The target is GTP cyclohydrolase 1 type 2 homolog, from Oscillospiraceae.

Target sequence: MYTAGEVYAFIEEIAPFRLQESYDNSGLCVGNKGRKADKILLSLDCTIDVAREAADTGADLIVTHHPVIFRGIKKLDPDSVVGVLVRNDISVISAHTNFDSAVMNDILCKKLGLTPIDCIAEENGAKMGCICEQRGVTAEALADICKEKLGCPTVRYDKANDGLLKRIAVCSGSGGSFLGEVLSKGCDGYITGDVKHDIFVDAYNAGLVVFDAGHFYTEDIFCEYMQGLLKERFPDADISIAKSSGDVVVWHK

Starting minibinder: QSYIFQLAVRLNGGLRRGEITADEKARQVMDAYREGRLTPFEARFLLRHAQSRDDTDEVRAALREVQ

Structure prediction before any mutation:
Amino acid sequence: MYTAGEVYAFIEEIAPFRLQESYDNSGLCVGNKGRKADKILLSLDCTIDVAREAADTGADLIVTHHPVIFRGIKKLDPDSVVGVLVRNDISVISAHTNFDSAVMNDILCKKLGLTPIDCIAEENGAKMGCICEQRGVTAEALADICKEKLGCPTVRYDKANDGLLKRIAVCSGSGGSFLGEVLSKGCDGYITGDVKHDIFVDAYNAGLVVFDAGHFYTEDIFCEYMQGLLKERFPDADISIAKSSGDVVVWHK
Amino acid sequence: QSYIFQLAVRLNGGLRRGEITADEKARQVMDAYREGRLTPFEARFLLRHAQSRDDTDEVRAALREVQ
Repeated sequence: MYTAGEVYAFIEEIAPFRLQESYDNSGLCVGNKGRKADKILLSLDCTIDVAREAADTGADLIVTHHPVIFRGIKKLDPDSVVGVLVRNDISVISAHTNFDSAVMNDILCKKLGLTPIDCIAEENGAKMGCICEQRGVTAEALADICKEKLGCPTVRYDKANDGLLKRIAVCSGSGGSFLGEVLSKGCDGYITGDVKHDIFVDAYNAGLVVFDAGHFYTEDIFCEYMQGLLKERFPDADISIAKSSGDVVVWHK
Repeated sequence: QSYIFQLAVRLNGGLRRGEITADEKARQVMDAYREGRLTPFEARFLLRHAQSRDDTDEVRAALREVQ
């Protein structure tokens, strides 16, 4: 029998919880460390569908990237996501911005065929994003690579540069706020998600090609990576990726 | 906004409107670089953008000078 505390300690080794941003809620936010953890379900997000799948299949623990409790709760509805988890004795551990700092962006770069040589930003030992160099790729070719490797239905990018992009920044999730840092690092291209219109306009004016590959698709690699590590460490546990794991956003053509 | 952002916007705007050439952009970038107002990374970024608009001998020479 494995416990949630043992899984928590292992995740601490991979991506120390102290690396999380001050606004974050990474850790064991539902359940306690003494709870059983022999059947583990992985998902990027713990949606109502994932919580119900966990209950229906008898999962003991869900491991997510995004915290199931991010903002404080003033009321607890028994039919809410958290309500379903508590009623069914299901624990949740999240590795969010600590995982972004220690692991996520490196494995994202590897999946894209890019080799990190620096980070975009670093504060108090917590690194964020990656800077990569390569021989040269057009914006169109790099967008095609994102679609092929990440599975995103489409990629948006600004038309600032139709030449070869050589110095590429990468930040999983929603990295638009790092535009200034990316420019100061001398990047030609920047792959992230959730890019707002004003960030595209600023990047276009500055000559930087920003790519929006979709928040979900830049982070979904979490599940496969974590499954491999957990299976190695907890070989007698049943560790699977939730069948209902997926982007909640529809990309209509 | 940072110096690199403000310089990039000004030079790119002029280049798009045909008010300056890629060679003119490269010369202004190199002046800023030699005066210590740009890092090598920032200078190369601006020069590669100029190169994407017009891949001239002068732009290539500027790129070779920046370490």

All structures and effects on binding described here come from computation, not from measurement.

Q: What does F5Y, in the binder's first helix, do?

A: Predicted affinity falls, so Phe5 stays. Phenylalanine rests against the target's Leu183, Asp202 and Ala206, and tyrosine keeps those contacts while adding a hydrogen bond to Asp202. The contacts do not explain the loss, though the new bond may not repay the cost of taking a hydroxyl out of water.

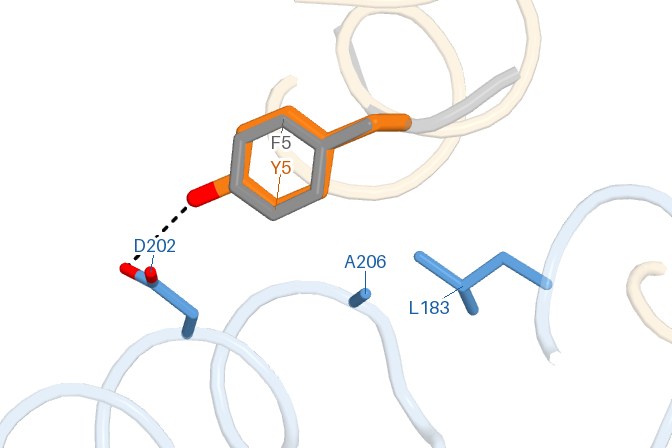
F5Y beside target Leu183, Asp202 and Ala206, with the old side chain gray, the new one orange and target residues blue. Only one of the repeated predictions is pictured each time, with dashes for its possible hydrogen bonds; the text goes by what most predictions agree on, which may be fewer bonds.

Q: How does N12Q, further along that helix, fare?

A: It is computed to be strongly unfavorable and is discarded. Binder Asn12 hydrogen-bonds to the backbone of target Asn205 and Ala206, whereas the glutamine design has no reliable bound position. The amide is the same but reaches one carbon further, which suggests that these bonds need a precise length.

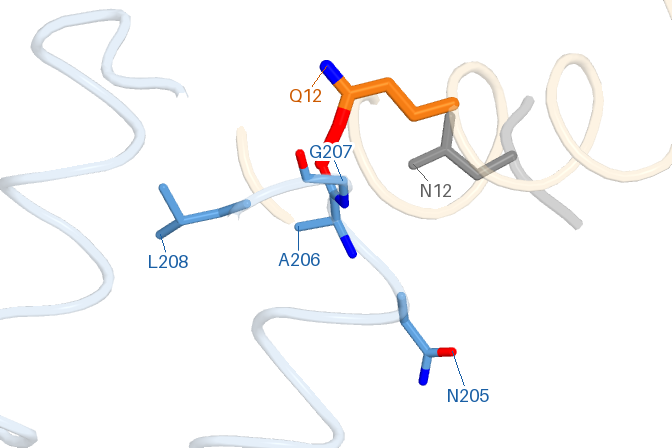
N12Q with target Asn205, Ala206, Gly207 and Leu208.

Q: What follows from Q1N, at the binder's N-terminus?

A: Predicted binding is greatly reduced, and Gln1 is kept. This loop residue has no lasting contact with the target, yet shortening it leaves the binder's placement uncertain. The contacts offer no explanation.

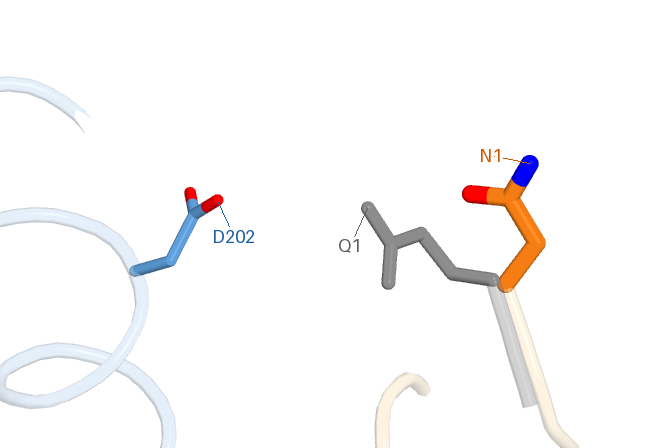
Q1N laid onto the earlier design's pose, near target Asp202.

Q: What about N12L/F41D, spanning the first and third helices?

A: This is a far poorer predicted binder, and neither substitution is retained. Leucine cannot make the side-chain hydrogen bonds of binder Asn12, while aspartate replaces the Phe41 ring that lies against target Arg167. No convincing complex emerges, and this design alone cannot separate the two effects.

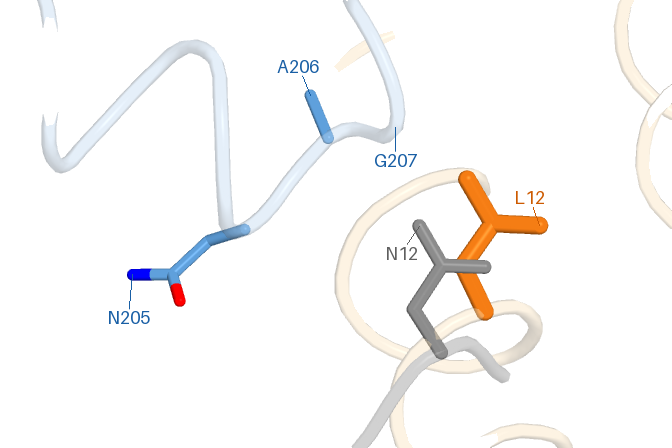
N12L with target Asn205, Ala206 and Gly207.

Q: What is the effect of F45L, in the third helix?

A: It is expected to hurt badly, so the starting sequence remains the best design so far. Binder Phe45 covers target Leu183, Gly186, Cys187, Asp188, Gly207 and Leu208; with leucine, the binder finds no clear seat. Glycines leave the backbone accessible, and a broad, flat ring probably fits that surface better than a branched chain.

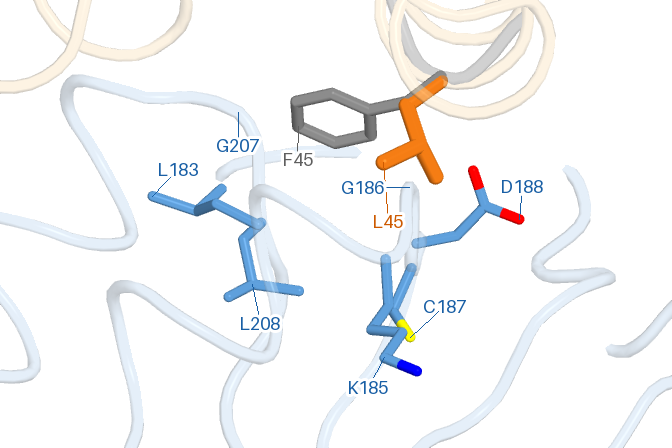
F45L overlaid on the earlier pose, with target residues including Leu183, Gly186 and Gly207.

Q: How does S52N, later in the third helix, compare?

A: Predicted affinity rises, making this the best design so far. Binder Ser52 hydrogen-bonds to target Asn161. Asparagine keeps that bond, presses against Asn161 and Gly163, and adds a hydrogen bond to the Leu164 backbone. Its longer side chain, with both a donor and an acceptor, seems well matched to this target loop. The gain comes even though binder Arg16 loses its bond to the backbone of target Tyr204, and binder Phe45 loses touch with target Leu208.

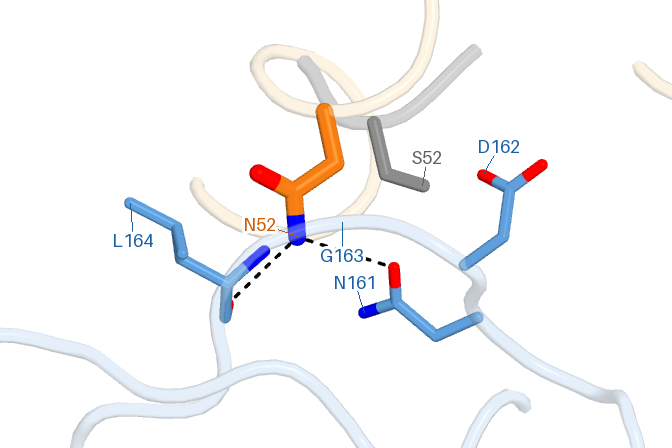
S52N with target Asn161, Asp162, Gly163 and Leu164.

Q: With Asn52 in place, what does E42N do?

A: Predicted affinity falls sharply, and Glu42 stays. This third-helix glutamate leans on target Ser184, while the asparagine design cannot be placed with confidence. Lost reach or lost negative charge could be responsible.

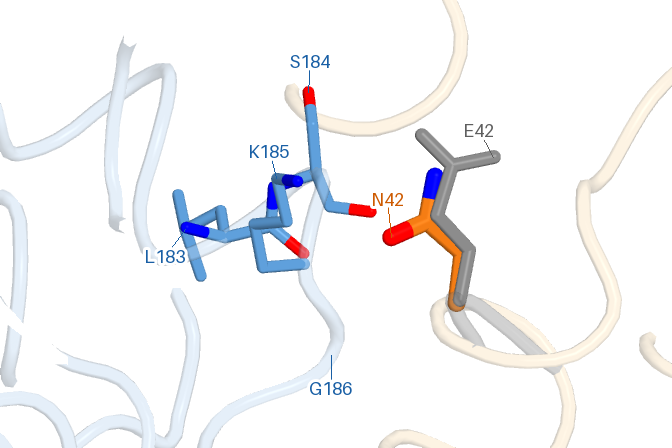
E42N on the earlier pose, beside target Leu183, Ser184, Lys185 and Gly186.

Q: What happens with A8T/F41E?

A: The pair is computed to be highly unfavorable and is dropped. Beforehand, binder Ala8 sits against target Ala206, and binder Phe41 against target Arg167 and Lys185; afterwards, the bound arrangement is uncertain. Branched threonine may crowd a space suited to alanine, but either substitution could contribute.

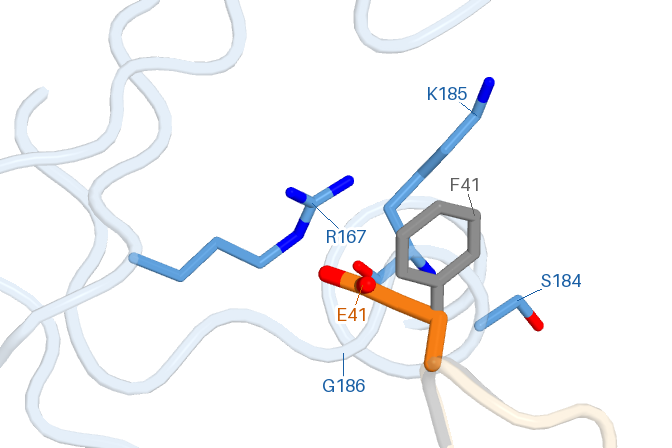
F41E superimposed on the earlier pose, with target Arg167, Ser184, Lys185 and Gly186.

Q: How does the binder respond to F45M?

A: Predicted binding is much reduced, so Phe45 remains. The ring's contacts around target Leu183, Gly186 and Gly207 give way to a poorly defined complex. Methionine, like leucine, is hydrophobic, so this patch appears to require size or flatness as well.

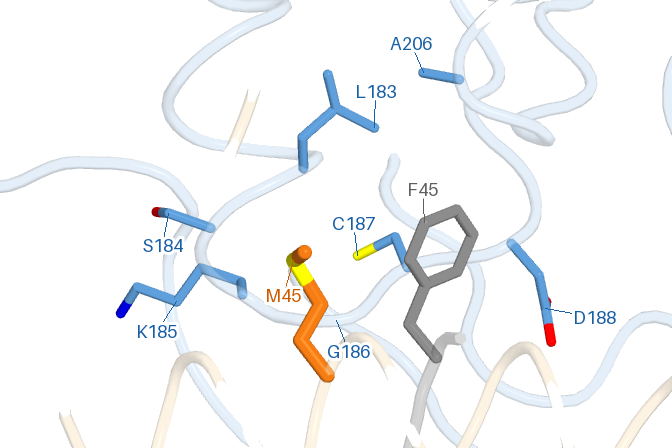
F45M with target residues including Leu183, Gly186, Cys187 and Asp188.

Q: What does F41L change?

A: Predicted binding is essentially unchanged, and the substitution is not adopted. Leucine lies against target Arg167 and Lys185 just as phenylalanine does, suggesting that an aromatic ring offers nothing special here.

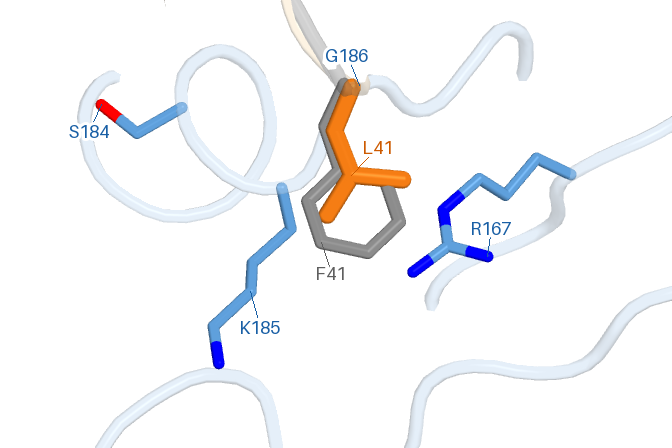
F41L beside target Arg167, Ser184, Lys185 and Gly186.

Q: And F41D on its own?

A: It gives a better predicted binder and joins S52N in the best design so far. Nonpolar contact with target Arg167 and Lys185 is exchanged for a salt bridge to Arg167. A negative charge plausibly suits these two positive neighbors. The result also points to N12L as the likely problem in N12L/F41D, although that design lacks Asn52.

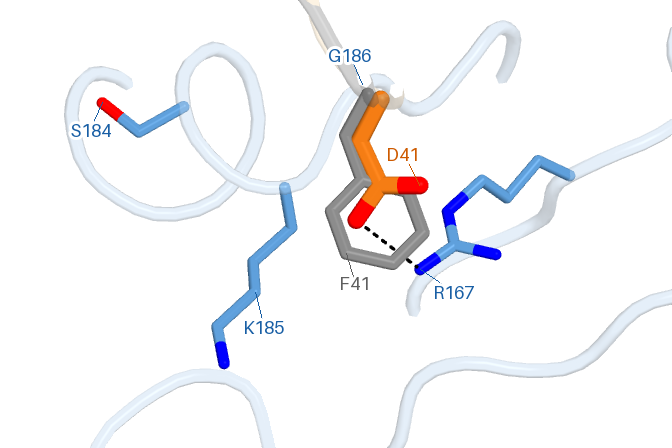
F41D beside target Arg167, Ser184, Lys185 and Gly186.

Q: What comes of K25H/R44G, in the second and third helices?

A: Predicted binding is improved, and both substitutions are carried forward. Neither position holds a steady contact with the target, before or after. Elsewhere, binder Asp41 gains contact with target Lys185, binder Arg48 comes near the like-charged target Arg167, and binder Asn52 loses its packing against target Asn161 but keeps the hydrogen bond. These mixed shifts do not clearly explain the gain, and neither substitution can be credited alone.

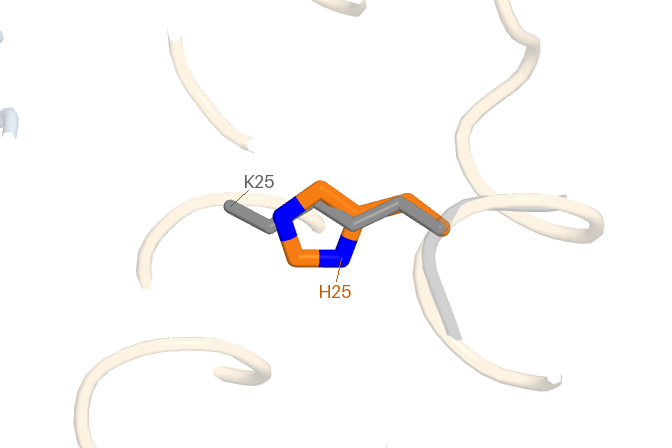
K25H, with no target residue close enough to be drawn.

Q: How does R48M, in the third helix, turn out?

A: Predicted affinity falls steeply, and Arg48 is retained. The arginine forms a salt bridge with target Asp188, hydrogen-bonds to the Gly186 backbone and lies along Lys166. Methionine preserves only the Lys166 contact. The polar interactions therefore seem to outweigh any repulsion from target Arg167.

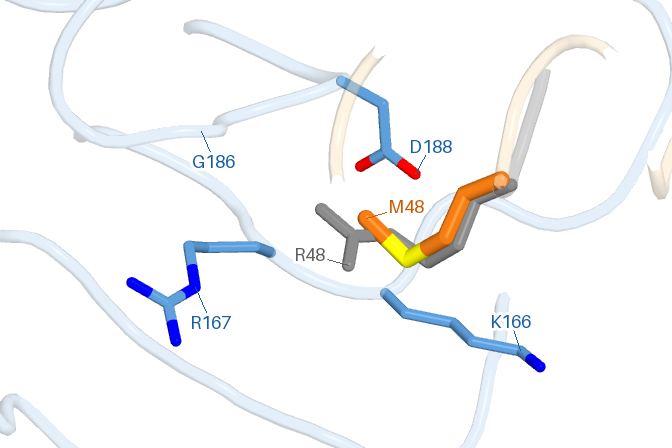
R48M with target Lys166, Arg167, Gly186 and Asp188.

Q: What does F45M/Q51L, in the same helix, bring?

A: It makes a much poorer predicted binder and is set aside. Binder Met45 reaches target Leu183, Gly186 and Cys187 but misses Asp188 and Gly207, which the ring covers. Binder Gln51 grazes target Lys166, whereas leucine makes no lasting contact. Binder Asp41 and His49 also lose their packing against target Lys185 and Asn161, respectively. Given its earlier result, F45M may be enough to cause the loss; the role of Q51L is unresolved.

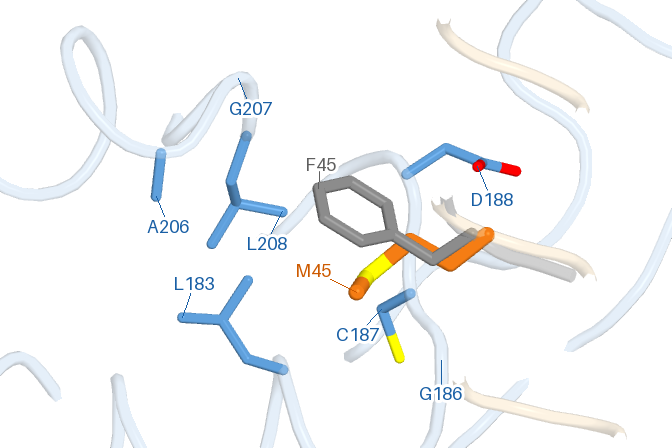
F45M with target residues including Leu183, Gly186, Asp188 and Gly207.

Q: What is the result of I4Y/R16Q, at opposite ends of the first helix?

A: The pair is expected to hurt greatly and is not kept. Binder Ile4 only brushes target Leu183 and Ser184, while binder Arg16 rests on target Tyr204. The new design has no dependable binding geometry. Added bulk at position 4, loss of arginine's contact with the aromatic residue, or both could account for this.

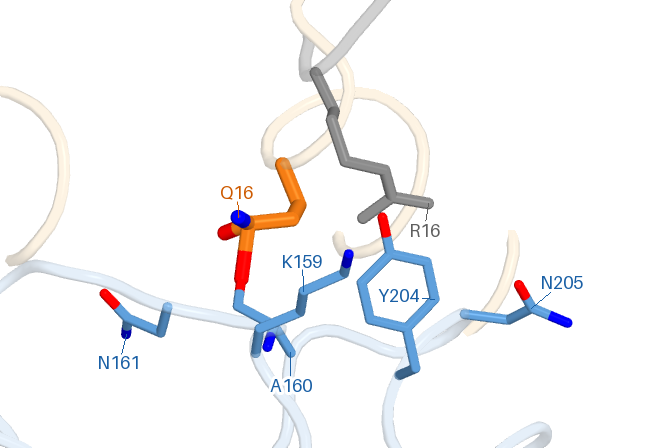
R16Q with target residues including Asn161, Tyr204 and Asn205.

Q: What does F45L do now that the binder carries His25, Asp41, Gly44 and Asn52?

A: It is again computed to be very unfavorable, and Phe45 stays. In place of a ring spread over the target's Gly186 and Gly207 patch, there is no well-defined complex. The accumulated substitutions apparently do not relax the need for that ring.

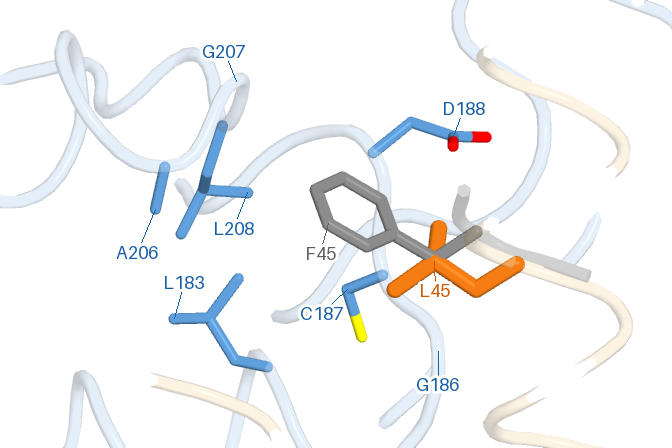
F45L with target residues including Leu183, Gly186, Cys187 and Gly207.

Q: How does D41E compare with the best design so far?

A: Predicted affinity stays about level, so Asp41 remains. Aspartate makes a salt bridge with target Arg167 and touches Lys185; glutamate only skims these residues, Ser184 and Gly186. Binder Arg48 is also no longer close to target Arg167, which may offset the lost bridge. Alternatively, negative charge in this area may matter more than an exact pairing. Tolerance of glutamate makes A8T the likelier cause of the A8T/F41E result, though the surrounding sequences differ.

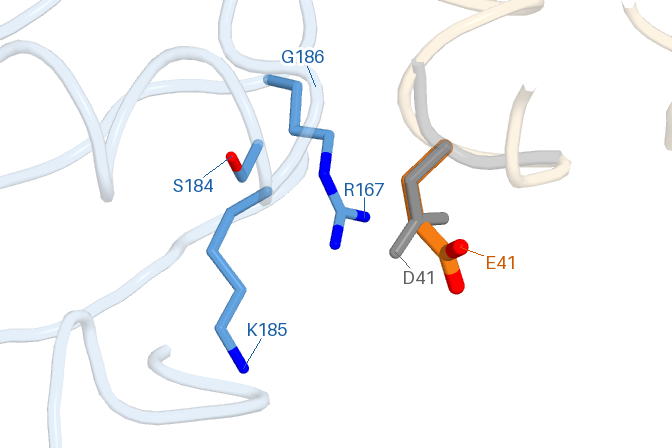
D41E beside target Arg167, Ser184, Lys185 and Gly186.

Q: What happens with R16V/T39Y?

A: Predicted binding is severely reduced, and neither substitution is adopted. Valine shortens the binder side chain that reaches target Tyr204, while tyrosine enlarges a binder loop residue that lightly touches target Ser184. The binder can no longer be placed reliably. Both designs that replace Arg16 fare poorly, hinting that it matters, but neither isolates it.

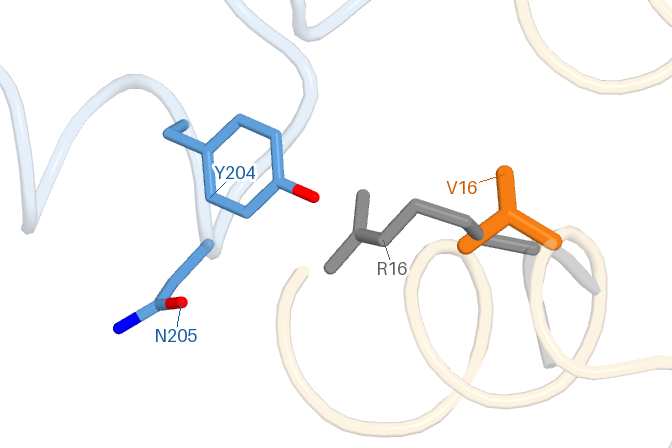
R16V laid onto the earlier pose, with target Tyr204 and Asn205.

The best design overall carries K25H/F41D/R44G/S52N. It is a far better predicted binder than the starting design, and its interface is modelled with confidence.

Final sequence: QSYIFQLAVRLNGGLRRGEITADEHARQVMDAYREGRLTPDEAGFLLRHAQNRDDTDEVRAALREVQ

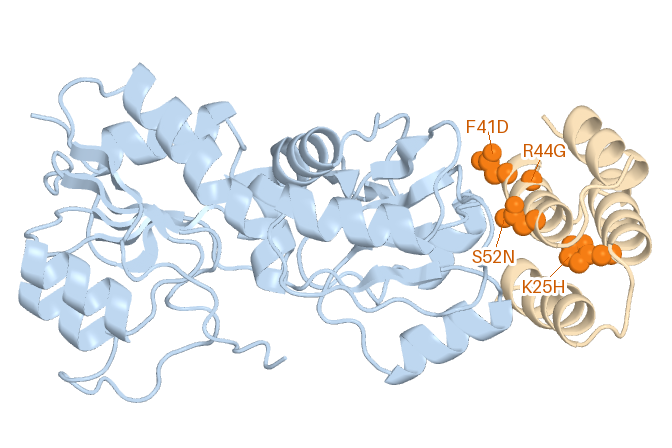
The whole final complex, with the target pale blue, the binder pale orange and the side chains that differ from the start as orange spheres.

Against this target, the predictions favor a binder that presents two helices, with nonpolar contacts flanked by polar ones. In the third helix, they favor a flat phenylalanine at 45 over the target's Leu183, Gly186 and Gly207, and arginine at 48 for target Asp188 and the Gly186 backbone. Binder position 52 does better with asparagine, which bonds to target Asn161 and the Leu164 backbone. Position 41 prefers an acidic side chain near target Arg167 and Lys185, and position 42 prefers glutamate to asparagine beside target Ser184.

In the first helix, the predictions favor phenylalanine over tyrosine at 5, and the short amide of Asn12 against the backbone of target Ala206. Paired substitutions give weaker support for keeping binder Ala8 small, keeping binder Arg16 on target Tyr204, and including K25H/R44G.

The predictions argue against putting leucine or methionine at binder position 45, lengthening Asn12, or removing the charged tip of Arg48. They also disfavor Q1N, a reminder that a residue without steady target contacts is not necessarily free to change.